# A nanobody against a bacterial tRNA-specific adenosine deaminase

A valine on one strand of the target, the tRNA-specific adenosine deaminase of Alphaproteobacteria, offers a binder both a greasy side chain and a backbone free to form hydrogen bonds. Helices on either side complete the site. All structures and binding effects described here are computed, and none has been measured.

Target sequence: MTAPSFMDLALKAAEMAGKSGEVPIGCVIVLNNEVVATAGNRTLTDRDPTAHAEILAIRQATSAVGSERLIDCDLYVTLEPCTMCAGAISLARIRRLYYGAADPKGGAVESGVRFFASKTCHHVPEVYSAVGETEAATLLRDFFKARR

Starting nanobody: DVQLVESGGGLVQAGGSLRVSCAASGRTHILITFGWFRQAPGKEREFVAAILPVFDLTYYADSVKGRFTISRDSAKNTVYLQMNSLKPEDTAVYYCAAAKYWNVDNGLRPSSFHYWGQGTQVTVSS

A model of the two together, with the target as the first chain:
């Protein structure tokens, strides 16, 4: 068996969030080829509107590495970050952002406000979109279809 | 900052079943991997099973595959090892372990785990 890619791991975390009734969004953070944080969306479970996969993963990673700055870390998330999460990614000094599906309604990287182009954004990660896009989009579509 | 406490060890006859538990406390939200290792007298500690719960990924040593099942109850911060069809060769001290990092290539080695329990004895009589 071959090891899954980092986006495949984020997709598995997203799938597990979906099975728990959460919007199926997953995130992993990687440092030196090691996973240092994993999270799925938990807004309903934790009764916390800010408990997005990216926020939870950033908090886990900073605790695990012992630093508020994740300078050499890469963040993989299955859905385009919203404004809040894009801001958190910038504050954490994430080196690279990989995201799967675009989010025209709530995304803030290539959609919406395009936070990293803002004058108040002082750290901009390298951005790679459409990583595992088909799988990420299918997971979200199937989740919302099943809840109709 | 993280403590692991095993329980559920004991004496069981060959062919029997036993379930050991590992309760995690402290800063458990930083943990990515949980594992079970075992050490028989005069032997080195060996890998038994591991789980990465956020991914629902599990791994087993060849010697226990099909007989042992690792699982986790996130509500209780507890990892379980269900051991069925036990053999005298399974006699060992079983150690719970946890890791805050996971390397996809070598993350199942003992050196890759950061926290360890004190161990629980499992004895399988013939």
């Amino acid at each position: 068996m071959t090891a899954p890619s980092f986006m495949d791991l984020a997709l598995k975390a997203a799938e597990m969030a979906g099975k728990s009734g959460e919007v199926p969004i997953g995130c992993v953070i990687v440092l030196n080829n090691e996973v240092v944080a994993t999270a799925g969306n938990r807004t309903l479970t934790d009764r916390d509107p800010t408990a997005h996969a990216e926020i939870l993963a950033i908090r886990q990673a900073t605790s695990a590495v012992g630093s508020e700055r994740l300078i050499d870390c890469d963040l993989y998330v299955t859905l385009e970050p919203c404004t809040m999460c894009a801001g958190a990614i910038s504050l954490a000094r994430i080196r690279r952002l990989y995201y799967g599906a675009a989010d025209p309604k709530g995304g803030a990287v290539e959609s919406g406000v395009r936070f990293f182009a803002s004058k108040t954004c002082h750290h901009v990660p390298e951005v790679y979109s459409a990583v595992g896009e088909t799988e990420a989009a299918t997971l979200l579509r199937d989740f919302f279809k099943a809840r109709r | 900052d993280v403590q692991l406490v095993e329980s559920g060890g004991g004496l069981v006859q060959a062919g029997g079943s036993l379930r050991v538990s590992c309760a995690a406390s402290g800063r458990t939200h930083i943990l990515i991997t949980f594992g079970w290792f075992r050490q028989a007298p005069g032997k080195e500690r060996e890998f038994v099973a591991a789980i990465l719960p956020v991914f629902d990924l599990t791994y087993y040593a060849d010697s226990v595959k099909g007989r042992f099942t690792i699982s986790r109850d996130s509500a209780k911060n507890t990892v379980y090892l269900q051991m069925n069809s036990l053999k005298p060769e399974d006699t060992a001290v079983y150690y719970c372990a946890a890791a805050k990092y996971w390397n996809v290539d070598n993350g199942l080695r003992p050196s890759s785990f950061h926290y360890w329990g004190q161990g629980t004895q499992v004895t399988v009589s013939s």

Numbering is sequential along each chain and follows no antibody scheme. The nanobody's CDR1 loop lies across the strand and the helix bearing the target's Gln60, Ser63 and Ala64. CDR2 faces the helix bearing Leu9, Lys12 and Ala13, while CDR3 pairs with the backbone of that valine, Val35. Each mutant is made from the best design so far and compared with it.

## 1. Arg27Tyr/Leu31Thr

With these two CDR1 swaps, predicted affinity falls sharply. The binder's Arg27 donates a hydrogen bond to the backbone of the target's Ser63, while its Leu31 only grazes the target's Gln60. The mutant cannot be placed reliably on the target, so its contacts are unknown. Either swap could be responsible, and both are dropped.

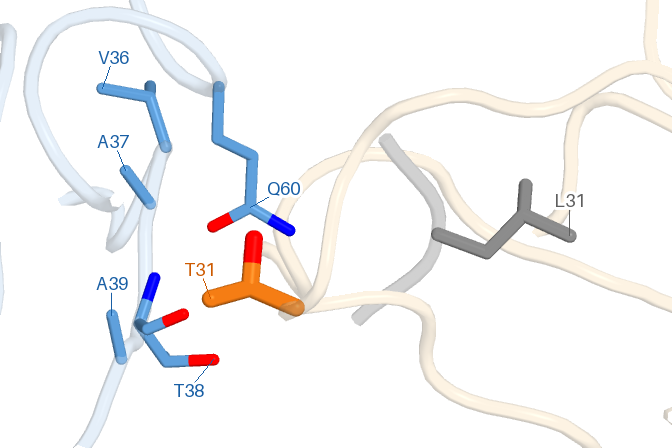
Leu31Thr, laid onto the earlier design's pose near the target's Val36, Thr38 and Gln60, with the old side chain gray, the new one orange and target residues blue. These views use one predicted model apiece and draw its polar contacts as dashes; some don't hold up in repeat predictions, and the text doesn't count them.

## 2. Val54Ala

Predicted binding is stronger with Val54Ala in CDR2. Valine touches the target's Ala13 and Thr38, whereas alanine reaches only Thr38. Elsewhere, the binder's Ile32 loses Thr38, and its Trp102 shifts its packing from the target's Leu9 to Val35. Removing a branched side chain may let the loops settle more comfortably, though the contacts alone do not explain the gain. Ala54 is carried forward.

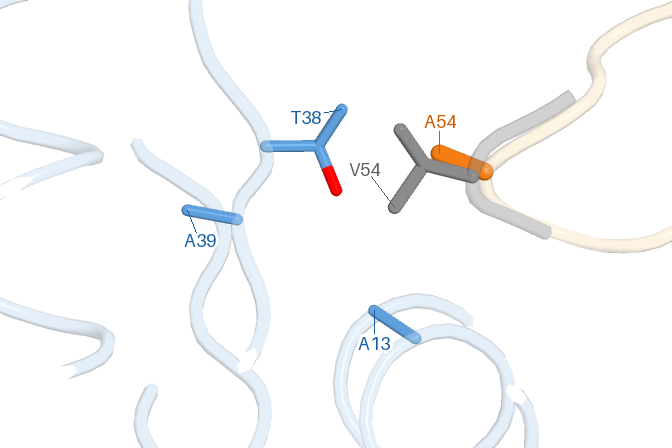
Val54Ala beside the target's Ala13, Thr38 and Ala39.

## 3. Ile30Val

Ile30Val, in CDR1, lowers predicted affinity. Isoleucine rests against the target's Ser63 and Ala64, but valine, one carbon shorter, only skims Gln60 and Ser63. It probably gives up that packing without offering anything in exchange. Ile30 stays.

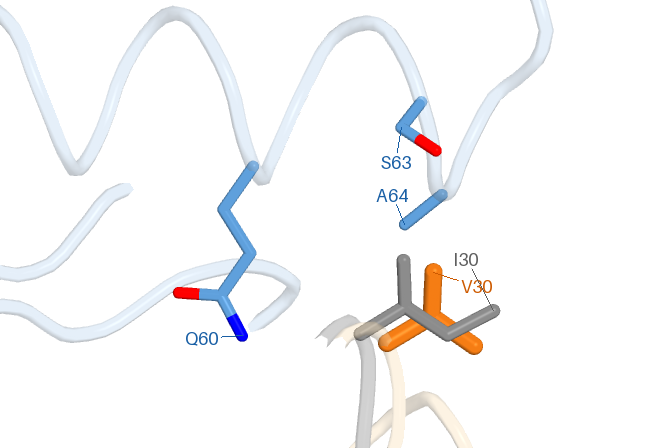
Ile30Val near the target's Gln60, Ser63 and Ala64.

## 4. Ile32Leu/Asn103Ser

This double mutant's predicted binding is much weaker. In CDR1, Ile32 covers the target's Val35, Val36 and Ala37, whereas leucine misses Ala37. In CDR3, serine touches the target's Glu34 just as asparagine does. The binder's Ala54 also loses Thr38. Leucine's different branching may fit the strand less well, but the two swaps cannot be judged separately, and neither is kept.

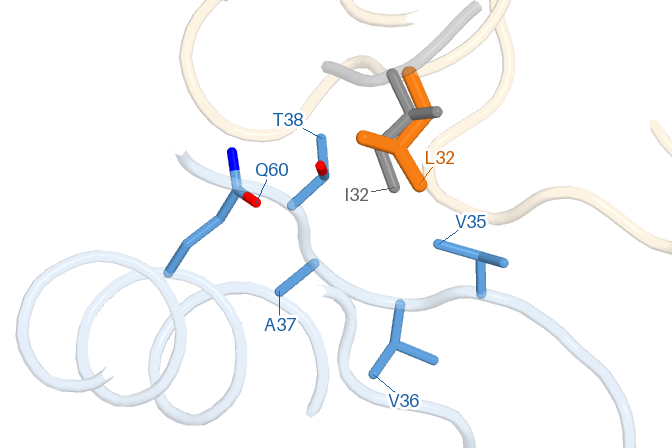
Ile32Leu against the target's Val35, Val36, Ala37 and Thr38.

## 5. Ala54Tyr

Predicted affinity falls with Ala54Tyr. Despite its large ring, tyrosine contacts only the target's Thr38, as alanine does, although the binder's Val104 gains the target's Phe6. Since alanine outperforms both valine and tyrosine, this CDR2 position appears to prefer little bulk. Ala54 remains.

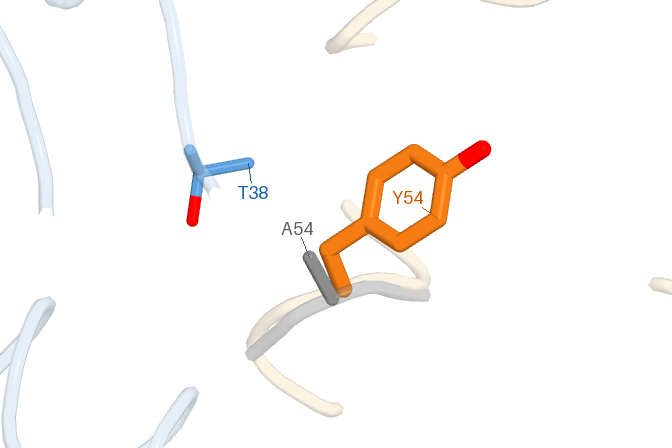
Ala54Tyr next to the target's Thr38.

## 6. Leu31Ser

Leu31Ser alone makes predicted binding far weaker. The binder's leucine has only a glancing contact with the target's Gln60, yet with serine no dependable binding geometry emerges. Leucine may support the shape of CDR1, which would also fit the result for the mutant containing Thr31. A residue can matter while scarcely touching the target, and Leu31 is retained.

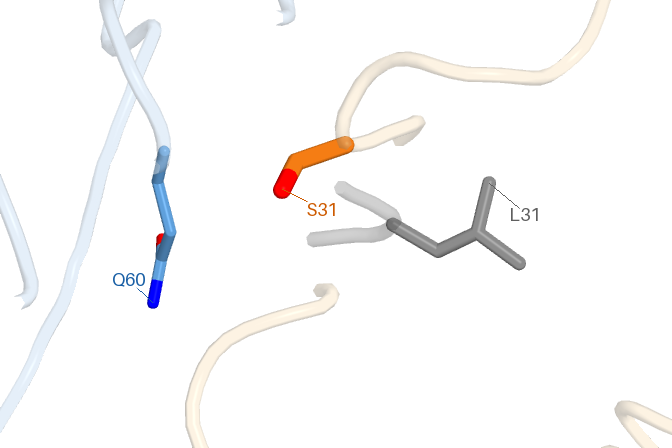
Leu31Ser near the target's Gln60.

## 7. Tyr101Pro

Tyr101Pro in CDR3 brings a steep fall in predicted affinity. Tyrosine lies against the target's Glu34, Val36 and Ala64 and hydrogen-bonds to the Ala64 backbone. The mutant's position on the target is uncertain. Proline lacks tyrosine's reach and restricts the backbone, perhaps disturbing the neighbouring Trp102 as it pairs with the target's Val35. The swap is discarded.

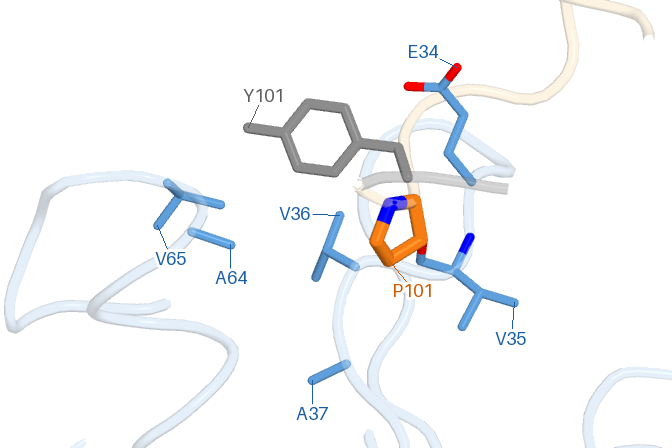
Tyr101Pro, laid onto the earlier design's pose beside the target's Glu34, Val36 and Ala64.

## 8. Val104Pro

Predicted affinity rises with Val104Pro, further along CDR3. Valine touches the target's Ala3, while proline meets the aromatic ring of Phe6. The binder's Trp102 shifts its packing back from Val35 to Leu9, its Ile32 loses Ala37, and its Asn103 loses Glu34. Proline often sits well against aromatic rings, and here it may also steady the loop. Pro104 joins Ala54 in the best design so far.

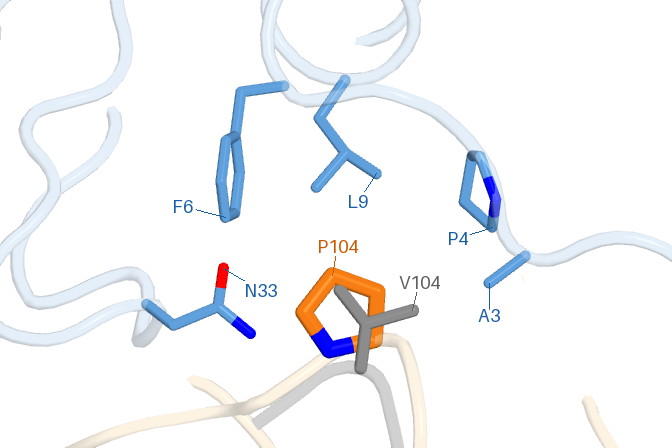
Val104Pro among the target's Ala3, Pro4, Phe6 and Leu9.

## 9. Phe55His

For Phe55His in CDR2, predicted binding is much weaker. Phenylalanine nestles among the target's Leu9, Lys12, Ala13, Val28 and Thr38, a largely nonpolar hollow between helix and sheet. The histidine mutant finds no convincing placement. Its smaller, polar ring probably fills the hollow poorly and is costly to strip of water. Phe55 stays.

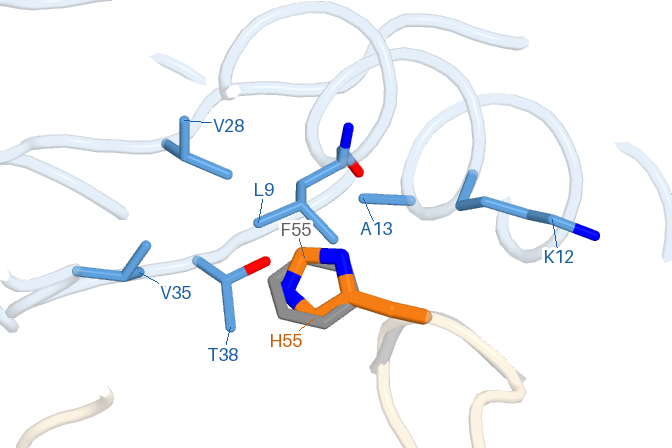
Phe55His among the target's Leu9, Lys12, Ala13, Val28 and Thr38.

## 10. His29Leu/Ile32Asp

Together, these CDR1 swaps cut predicted affinity severely. The binder's His29 hydrogen-bonds to the target's Ser63 and, through its backbone, to Gln60, while Ile32 covers the target's Val35 and Val36. No trustworthy model of the mutant complex results. Placing a charge against two valines is a plausible cause, though the leucine may contribute. Neither swap is adopted.

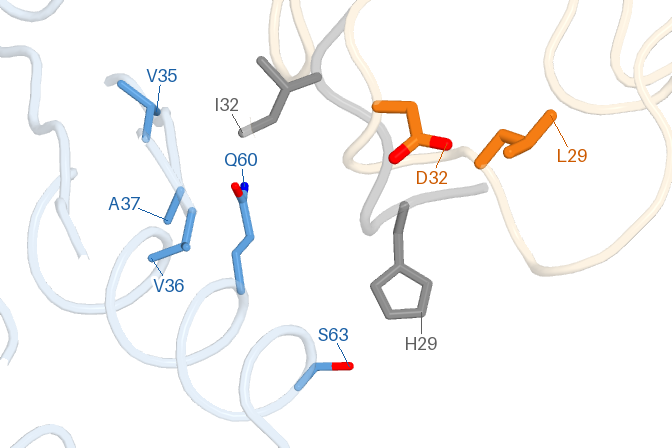
His29Leu and Ile32Asp with the target's Val35, Val36, Gln60 and Ser63.

## 11. His29Ser

Predicted affinity is essentially unchanged by His29Ser. Serine gives up the hydrogen bonds to the target's Gln60 and Ser63 and merely brushes Gln60. Those bonds apparently add little, perhaps because water can replace them. This points tentatively to Asp32 as the larger problem in the previous mutant. With no gain, His29 is kept.

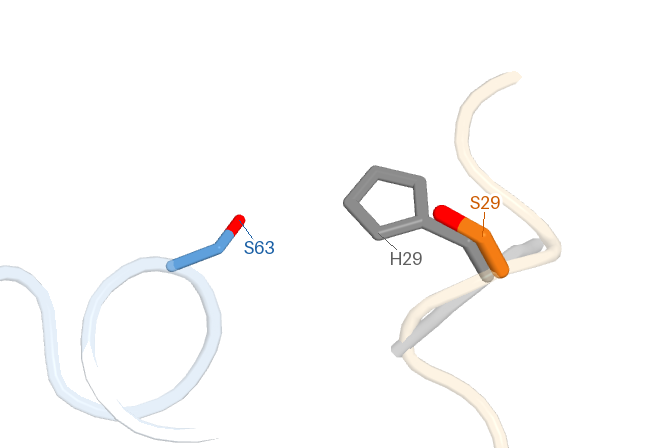
His29Ser near the target's Ser63.

## 12. Tyr101Arg/Asp105Val

These two CDR3 swaps give stronger predicted binding. Arginine preserves tyrosine's packing against the target's Glu34 and Val36 but loses both the packing and the hydrogen bond at Ala64. Asp105 lightly touches the target's Ala3 and Asn33, and valine only Ala3. The binder's Pro104 also gains the target's Pro4.

Adding a positive charge and removing a negative one may suit the neighbourhood of Glu34, although no salt bridge to it appears in this model. The credit cannot be divided, and both swaps are carried forward.

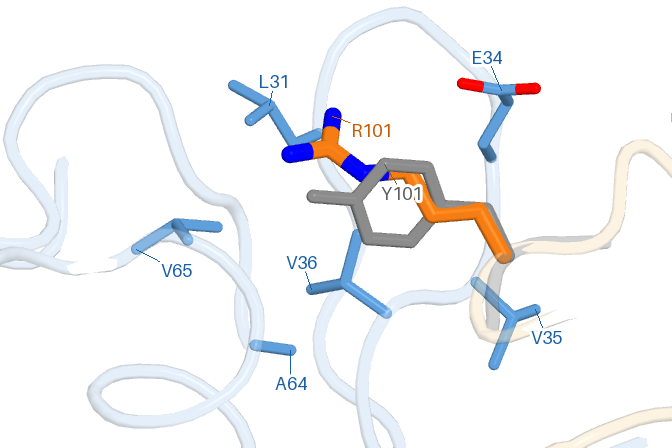
Tyr101Arg beside the target's Glu34, Val36 and Ala64.

## 13. Leu57Tyr/Lys100Arg

Predicted binding is weaker for this pair. In CDR2, tyrosine keeps leucine's contact with the target's Lys12 and adds Leu9. In CDR3, arginine, like lysine, stays at the fringe of the target's Val35, Val36 and Ala64. The binder's Ile30 regains packing against Ser63 and Ala64, but its Ile32 loses Val35, and its Asp56 loses a salt bridge to the target's Lys19. These losses may outweigh the gains, and both swaps are set aside.

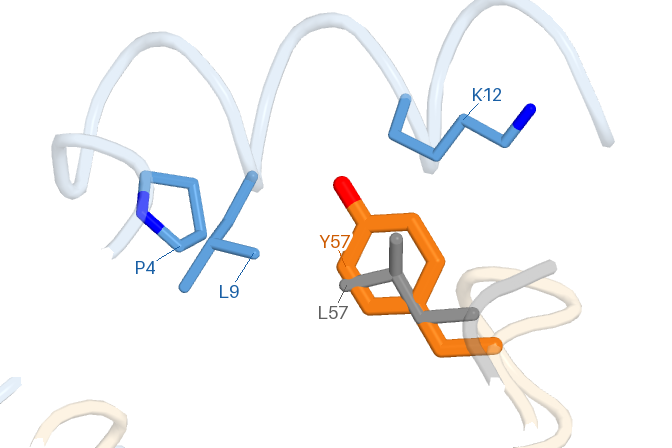
Leu57Tyr near the target's Pro4, Leu9 and Lys12.

## 14. Pro104Leu

With Pro104Leu, predicted affinity falls. Proline contacts the target's Pro4 and Phe6, and leucine only Phe6. The loss comes even though the binder's Arg101 forms a salt bridge with the target's Glu34 and its Asn103 touches that residue again. Proline now outperforms both valine and leucine, suggesting that its compact, rigid ring counts for more than greasiness alone. Pro104 is retained.

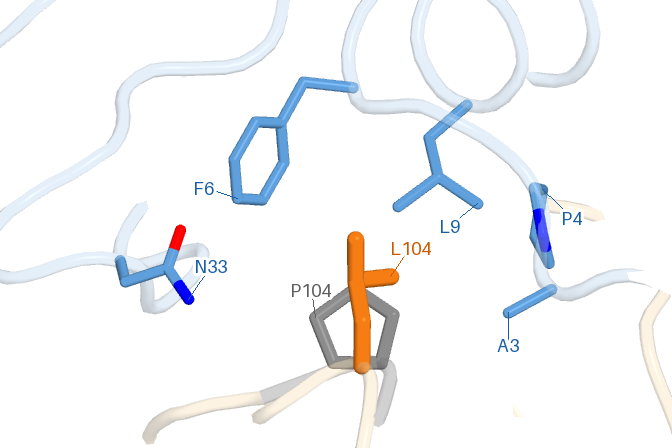
Pro104Leu beside the target's Pro4 and Phe6.

## 15. Ile30Asn/Trp102Phe

Predicted affinity rises when these swaps are combined. In CDR1, Ile30 only skims the target's Gln60 and Ser63 in the best design so far, whereas asparagine hydrogen-bonds to Ser63. In CDR3, phenylalanine keeps tryptophan's contact with the target's Leu9 and the backbone pairing with Val35. The binder's Arg101 gains a salt bridge to Glu34, while its His29 loses the backbone bond to Gln60 and its Ala54 loses Thr38.

Unlike the valine tried earlier, asparagine offers the Ser63 hydroxyl a polar partner. That may help, but so may the smaller aromatic ring, and both swaps are kept.

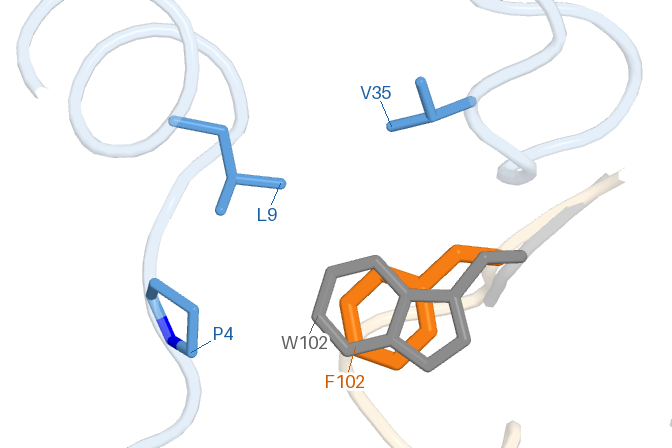
Trp102Phe with the target's Pro4, Leu9 and Val35.

## What the target asks of a binder

The best design overall is Ile30Asn/Val54Ala/Tyr101Arg/Trp102Phe/Val104Pro/Asp105Val. Its predicted binding is far stronger than the starting nanobody's, and its interface is modelled with confidence.

Final nanobody: DVQLVESGGGLVQAGGSLRVSCAASGRTHNLITFGWFRQAPGKEREFVAAILPAFDLTYYADSVKGRFTISRDSAKNTVYLQMNSLKPEDTAVYYCAAAKRFNPVNGLRPSSFHYWGQGTQVTVSS

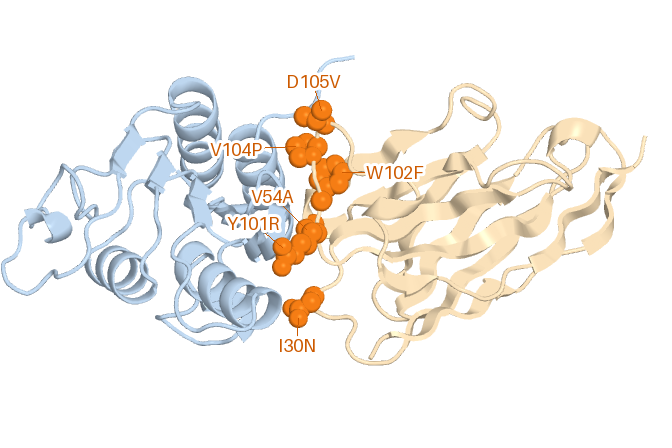
The final complex, with the target pale blue, the binder pale orange and side chains that differ from the start as orange spheres.

The predictions favor a nonpolar centre. The binder's Phe55 fills the hollow between helix and sheet, and its Ile32 covers the target's Val35 and Val36. An aromatic residue at binder position 102 meets the target's Leu9 while pairing with the Val35 backbone, and Pro104 fits against the target's Pro4 and Phe6. Position 54 does best small, and Leu31 seems to support CDR1.

Around this centre, the favored design matches polar groups: the binder's Asn30 with the target's Ser63, Arg101 with Glu34, and Asp56 with Lys19, though none is tested in isolation. Its Leu57 rests against the target's Lys12, and position 29 tolerates serine.

The predictions argue against small polar residues at binder position 31, histidine at 55, bulk at 54, valine at 30, proline at 101 and leucine at 104. Less certainly, because those swaps come in pairs, they also discourage replacing Ile32, especially with a charged residue.